A protein surface that mixes oily side chains, charged groups and an exposed strand poses a chemical puzzle: a binder has to displace water while giving the polar groups it buries new partners. Here that surface belongs to a DUF1893 domain-containing protein from the unclassified Parcubacteria group.

Target sequence: MIFCFKNYRQQMRGAMVFDKVVGRAAALILAAAGVARVEAPLICAEAIKILRAKKIEVGYIKKVKNILNRTGNDLCPMEKLSAGKTIKEFKKDLNLP

Starting minibinder, 94 residues: QYKVRVIEAEIVYLDDDVLIARDKDGNYYEIRKGGKFKKVKAKKYEEQDVKLTEKGIKKIRNLIESLSDEDEDYTPSHMIGHPDGNDAKFFEYQ

Folding the sequences together gives this model.
Amino acid sequence: MIFCFKNYRQQMRGAMVFDKVVGRAAALILAAAGVARVEAPLICAEAIKILRAKKIEVGYIKKVKNILNRTGNDLCPMEKLSAGKTIKEFKKDLNLP
Amino acid sequence: QYKVRVIEAEIVYLDDDVLIARDKDGNYYEIRKGGKFKKVKAKKYEEQDVKLTEKGIKKIRNLIESLSDEDEDYTPSHMIGHPDGNDAKFFEYQ
């Protein structure tokens, strides 16, 4: 999602985004881009909160507490980085415009 | 460090089992239930005027869920579209 924000941010405004997995980190970026709708088969609870607070429509199949790494023993690295951060703070950490 | 391939295409066929898109150069791409996003030889399906209704959106979401991730080097792909059309950008991470 970072690549999309850096290179296609203007086209993301008002867009409909389909992504297989949406965690907190992706939700912050999607909210920063001003997307209209997110469709994510797997999404975490914090991601739903962030998107809905910005009045972004959210569709999903499965809601989970956390997005984990492939072994399932810890948070995905981007989820760790996003924890407790506002959109502004997270954009700053990633050097996003 | 991901290499990202961006494919700009129009969705020209959609049912419960497959999405077909065509780029401006006439190349065809598919998302098939249980498969991967890939370029295909053309013309198995008659092209249609695809509209992203709520039913269409649910079909796309289900196809995205069904994408194979059995390959340990698989990088997730995503799609960006707009509510008023069938034009889309497909992001294939490698």

All structures and changes in binding come from a computer model judging predicted interfaces, and none is measured. Each trial edits the template, meaning the best design so far.

## Trial 1: Positions 72 and 89

What happens with aspartate in place of the binder's Glu72 and asparagine in place of Lys89?

Prediction: The pair is neutral, and the template stays. Position 89 loses its contact with target Tyr8, and position 72 its faint touch on target Arg70. Binder Tyr93 meanwhile reaches target Phe3, which may compensate.

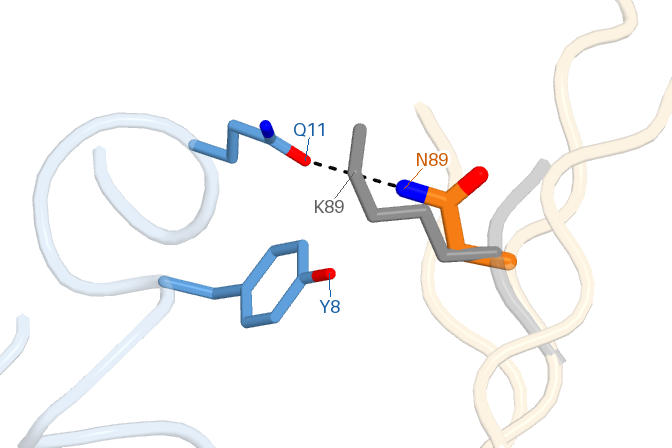
Asparagine (orange) in place of Lys89 (gray), with target Tyr8 and Gln11 in blue. Throughout, dashed lines are the polar contacts of just the one model drawn; the text follows the consensus of the predictions, so the two can differ.

## Trial 2: Positions 82 and 83

How does the binder fare with tyrosine in place of His82 and isoleucine in place of Pro83?

Prediction: Binding is expected to be about the same, so neither edit is kept. Tyr82 still meets target Ala15 but lacks histidine's hydrogen bond to the Gln11 backbone. Ile83, which has the amide hydrogen that proline lacks, bonds to the backbone of target Met16 and rests against Phe18. Binder His78 loses its contacts, so gains and losses may cancel.

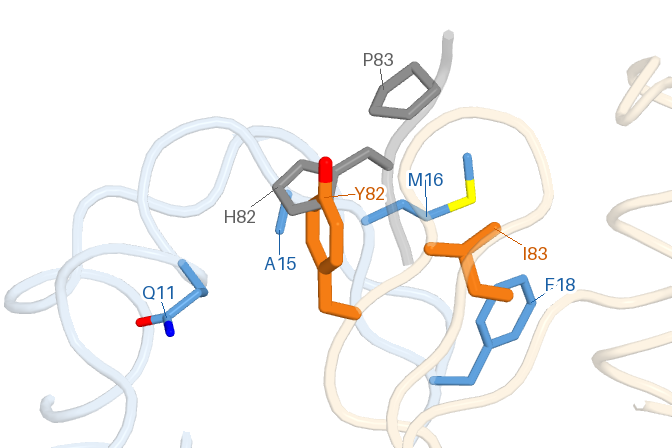
Tyrosine and isoleucine in place of His82 and Pro83, with the old binder overlaid on the new pose beside target Gln11, Ala15, Met16 and Phe18.

## Trial 3: Positions 4 and 61

What about isoleucine in place of Val4 and serine in place of Arg61?

Prediction: This is a poorer predicted binder. Position 4 meets target Phe3 either way. Arg61 forms a salt bridge with target Glu39 and lies along Pro41, Tyr60 and Ile61, a patch that little serine hardly reaches. That loss is the likelier cause.

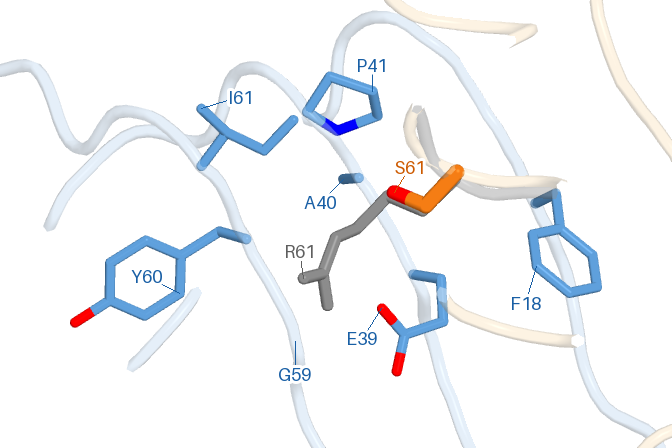
Serine in place of Arg61, near target Glu39, Pro41, Tyr60 and Ile61.

## Trial 4: Positions 81 and 93

Does anything change with serine in place of Gly81 and tryptophan in place of Tyr93?

Prediction: The edits are harmless but bring no gain, and the template stands. Ser81 preserves the backbone hydrogen bond to target Met16. Position 93 loses its bond to the target's Met1 backbone and binder Pro83 leaves Met16, suggesting that neither contact is essential.

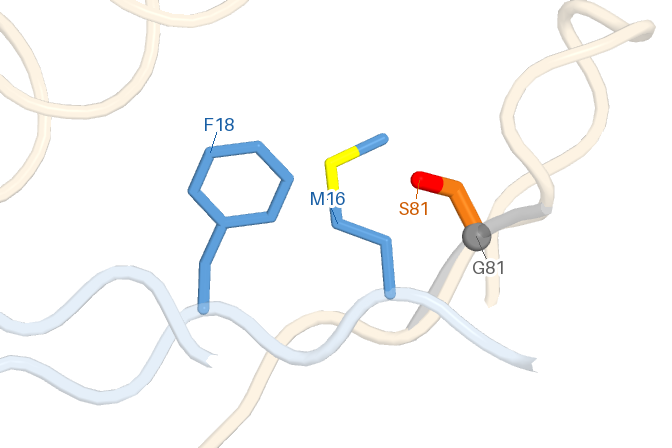
Serine in place of Gly81, with target Met16 and Phe18.

## Trial 5: Positions 54 and 78

What follows from leucine in place of Glu54 and asparagine in place of His78?

Prediction: Together they are deleterious. Uncharged leucine cannot keep the salt bridge to target Arg37, which also loses touch with binder Ile57. His78 sits against target Met1, Cys4 and Asp19, whereas asparagine only grazes Phe18 and Asp19. Either edit could be responsible.

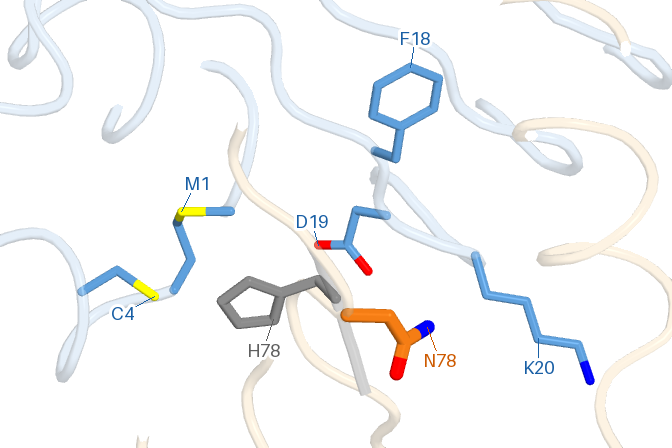
Asparagine in place of His78, near target Met1, Cys4, Phe18 and Asp19.

## Trial 6: Positions 61 and 65

What if two charges trade places, with glutamate in place of Arg61 and arginine in place of Glu65?

Prediction: The design is predicted to bind far worse. In the template, both residues lean on target Pro41 and Ile61, and Arg61 pairs with target Glu39. Repulsion between Glu61 and that glutamate is plausible, but the new complex is too uncertain to read contacts from.

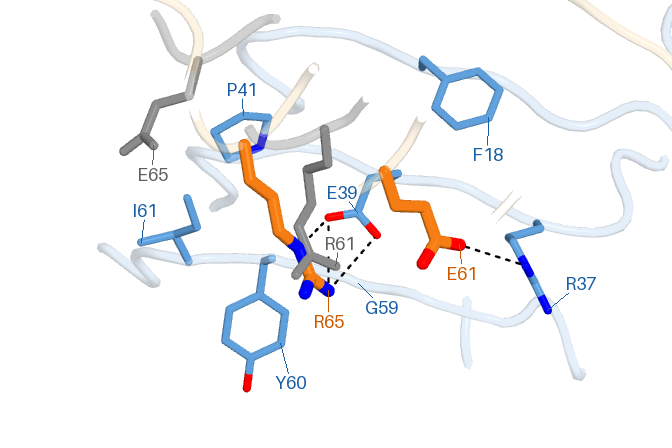
Glutamate in place of Arg61 and arginine in place of Glu65, with target Glu39, Pro41 and Ile61.

## Trial 7: Positions 6 and 80

How do histidine in place of Val6 and glutamate in place of Ile80 affect the binder?

Prediction: They are harmful. The binder adopts a different pose, in which His6 retains target Tyr8 but not Phe3, and Glu80 gives up isoleucine's contact with target Cys4. Polar side chains probably suit this largely hydrophobic patch poorly.

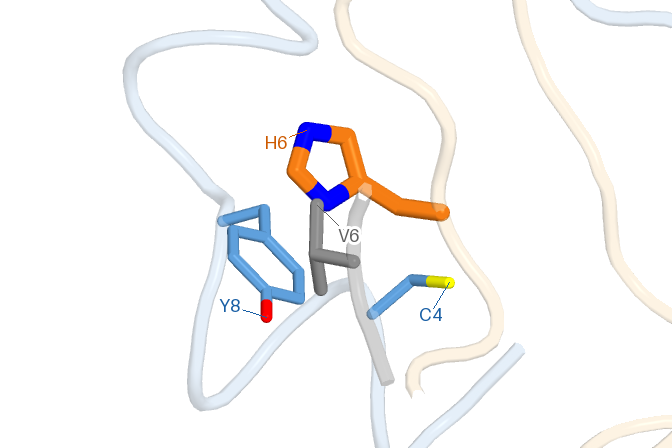
Histidine in place of Val6, with the old binder overlaid on the new pose near target Cys4 and Tyr8.

## Trial 8: Positions 81 and 82

What comes of valine in place of Gly81 and proline in place of His82?

Prediction: This is a better predicted binder and becomes the template. Val81 keeps the backbone bond to target Met16 and adds a hydrophobic side chain against Met16 and Phe18, where glycine has none. Pro82 forfeits the hydrogen bond to target Gln11, while binder Pro83 moves from target Met16 to Gly14 and binder Lys89 reaches Gln11. The extra burial may explain the gain, though proline could contribute.

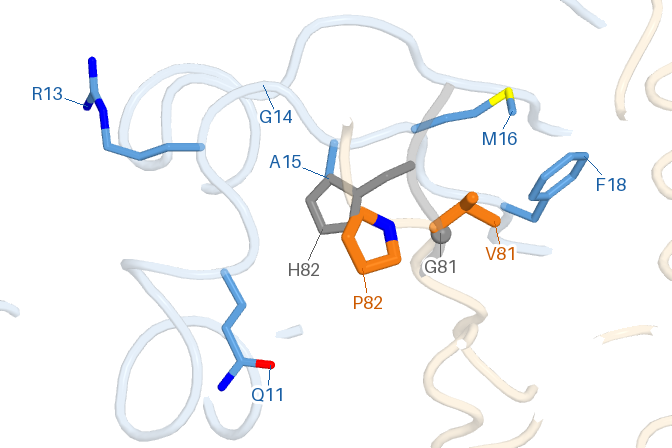
Valine and proline in place of Gly81 and His82, with target Gln11, Gly14, Ala15, Met16 and Phe18.

## Trial 9: Positions 64 and 79

What do two aromatic rings do, with tyrosine in place of Ile64 and tryptophan in place of Met79?

Prediction: The pair is deleterious. Tyr64 adds target Phe18 and Asp19 to the existing Lys20 and Pro41 contacts, and Trp79 holds Phe18 as methionine does. However, binder Arg61 lies less snugly against target Glu39 and nears the like-charged Arg37. The added bulk may disturb this neighbor.

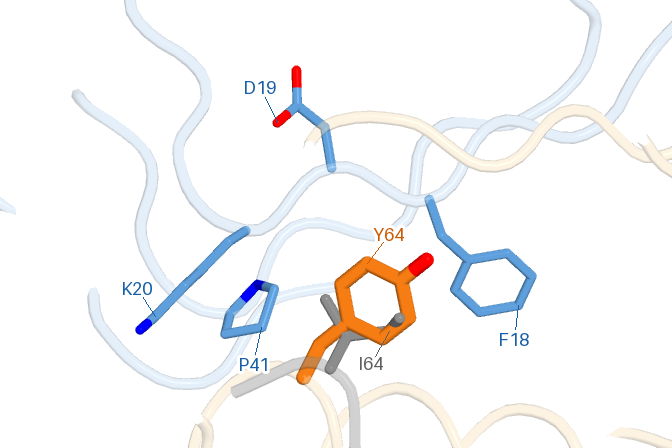
Tyrosine in place of Ile64, with target Phe18, Asp19, Lys20 and Pro41.

## Trial 10: Positions 67 and 79

How about glutamate in place of Leu67 and alanine in place of Met79?

Prediction: The result is a much poorer predicted binder. Position 67 loses its backbone hydrogen bond to target Lys20, the pose shifts, and links to target Val17 and Gln11 are lost. Ala79 still bonds to and touches target Phe18, though it presumably covers less of the ring. The two effects cannot be separated.

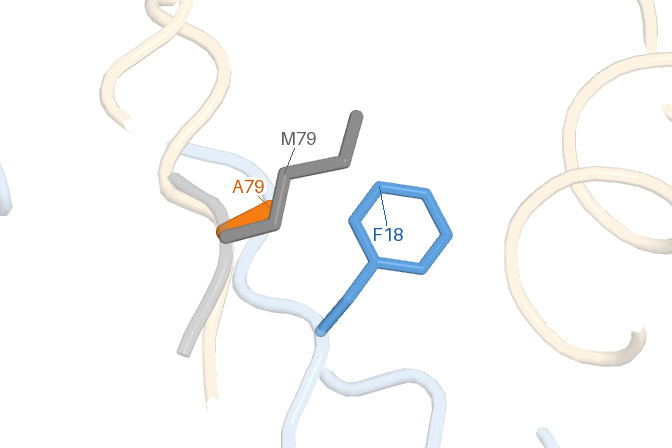
Alanine in place of Met79, beside target Phe18.

## Trial 11: Positions 13 and 81

What happens with lysine in place of Tyr13 and glycine back in place of Val81?

Prediction: This design is predicted to bind worse. Gly81 retains the backbone bond but loses the side-chain contacts with target Met16 and Phe18. Position 13 has no lasting target contact in either form, which points to valine's value, although Lys13 might affect the binder's own fold.

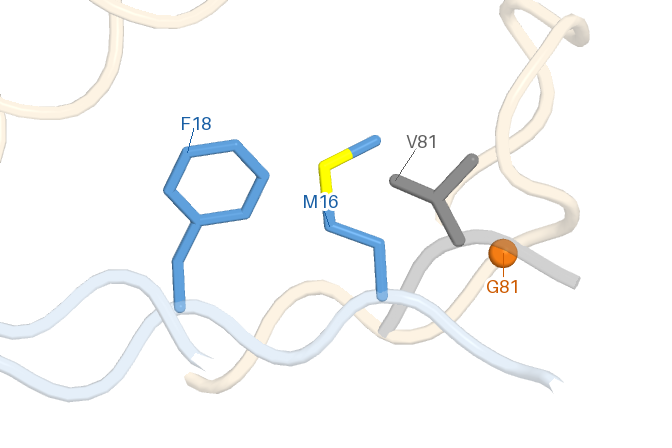
Glycine in place of Val81, with target Met16 and Phe18.

## Trial 12: Positions 52 and 76

Where do methionine in place of Leu52 and isoleucine in place of Pro76 lead?

Prediction: They are beneficial, and both enter the template. Met52 settles against target Met16, which leucine only brushes, and binder Arg61 gains target Phe18. Ile76 drops proline's faint contact with target Lys20, but may fit the binder's strand better, as branched residues often do.

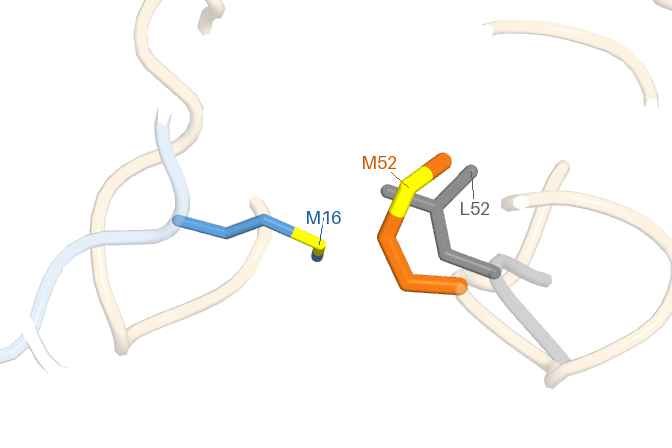
Methionine in place of Leu52, beside target Met16.

## Trial 13: Positions 52 and 77

What is the effect of leucine back in place of Met52, with glutamate in place of Ser77?

Prediction: The combination is neutral and is not kept. Leucine now contacts target Met16 too, so methionine alone may not explain the previous gain. Position 77 stays at the fringe of target Phe18, Asp19 and Lys20, while binder His78 gains hydrogen bonds to target Met1 and Asp19.

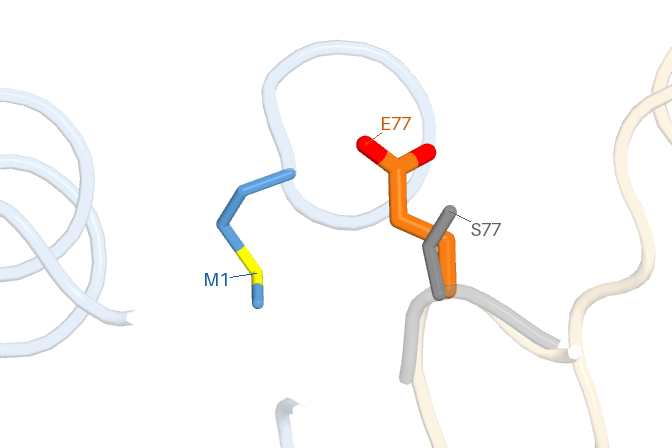
Glutamate in place of Ser77, with target Met1.

## Trial 14: Positions 75 and 78

Does it matter if the binder has valine in place of Thr75 and threonine in place of His78?

Prediction: The edits are harmless, leaving the template as it is. Position 75 makes no stable target contact either way. Thr78 lets go of target Met1 but keeps Cys4 and hydrogen-bonds to Asp19, apparently a fair exchange.

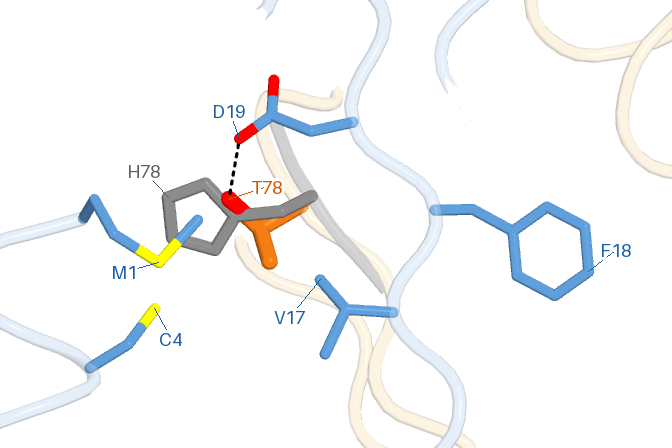
Threonine in place of His78, with target Met1, Cys4 and Asp19.

## Trial 15: Positions 6 and 80

What results from tryptophan in place of Val6 and leucine in place of Ile80?

Prediction: The pair is harmful. Trp6 touches and hydrogen-bonds to target Tyr8 but loses Phe3, and binder Lys89 leaves Tyr8. Leu80 trades target Cys4 for Gln11, Met12 and Ala15. Both replacements are hydrophobic, so shape seems to matter here too.

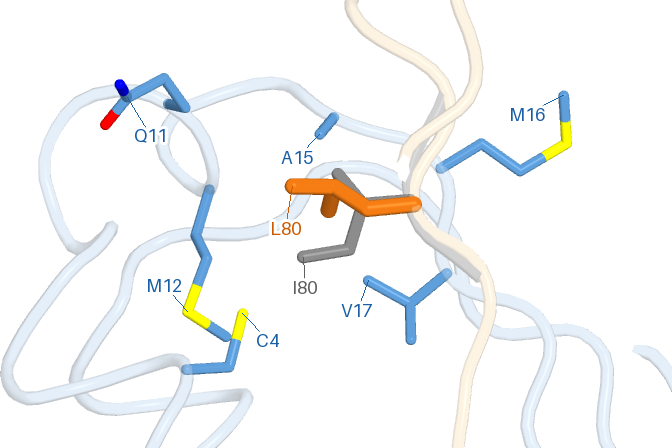
Leucine in place of Ile80, with target Cys4, Gln11, Met12 and Ala15.

## Trial 16: Positions 78 and 85

How does threonine in place of His78 fare alongside serine in place of Gly85?

Prediction: This pairing is neutral, and the template is unchanged. Thr78 again gives up target Met1, touches Cys4 and bonds to Asp19. Neither residue at position 85 engages the target steadily.

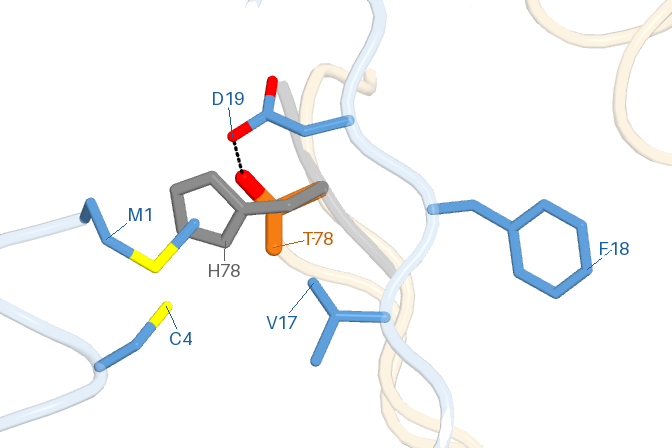
Threonine in place of His78, near target Met1, Cys4, Val17, Phe18 and Asp19.

## The resulting design

The best predicted binder is the template from trial 12, which differs from the start by Met52, Ile76, Val81 and Pro82.

Final sequence: QYKVRVIEAEIVYLDDDVLIARDKDGNYYEIRKGGKFKKVKAKKYEEQDVKMTEKGIKKIRNLIESLSDEDEDYTISHMIVPPDGNDAKFFEYQ

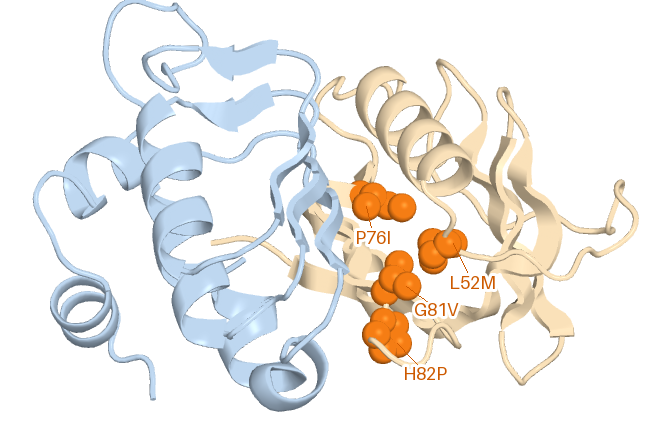
The whole final complex, with the target pale blue, the binder pale orange and side chains that differ from the start as orange spheres.

The predictions favor a binder strand whose positions 79 and 81 pair with the backbone of target Phe18 and Met16. Hydrophobic side chains then cover those two target residues, supplied here by Met52, Ile57, Ile60, Met79 and Val81. Against the target's Phe3, Cys4 and Tyr8, the favored design has compact, branched residues at 4, 6 and 80, together with Phe91.

Around this center, the predictions favor matched charges: binder Arg61 with target Glu39, binder Glu54 with target Arg37, and binder Asp69, which no trial edits, with target Lys20. Position 78 accepts histidine or threonine.

Because the edits come in pairs, the warnings are provisional. The predictions argue against shortening Arg61 or reversing its charge, removing the charge at 54, changing the shape or polarity of 6 and 80 together, crowding 64 and 79 with aromatic rings, and combining an acid at 67 with a small residue at 79.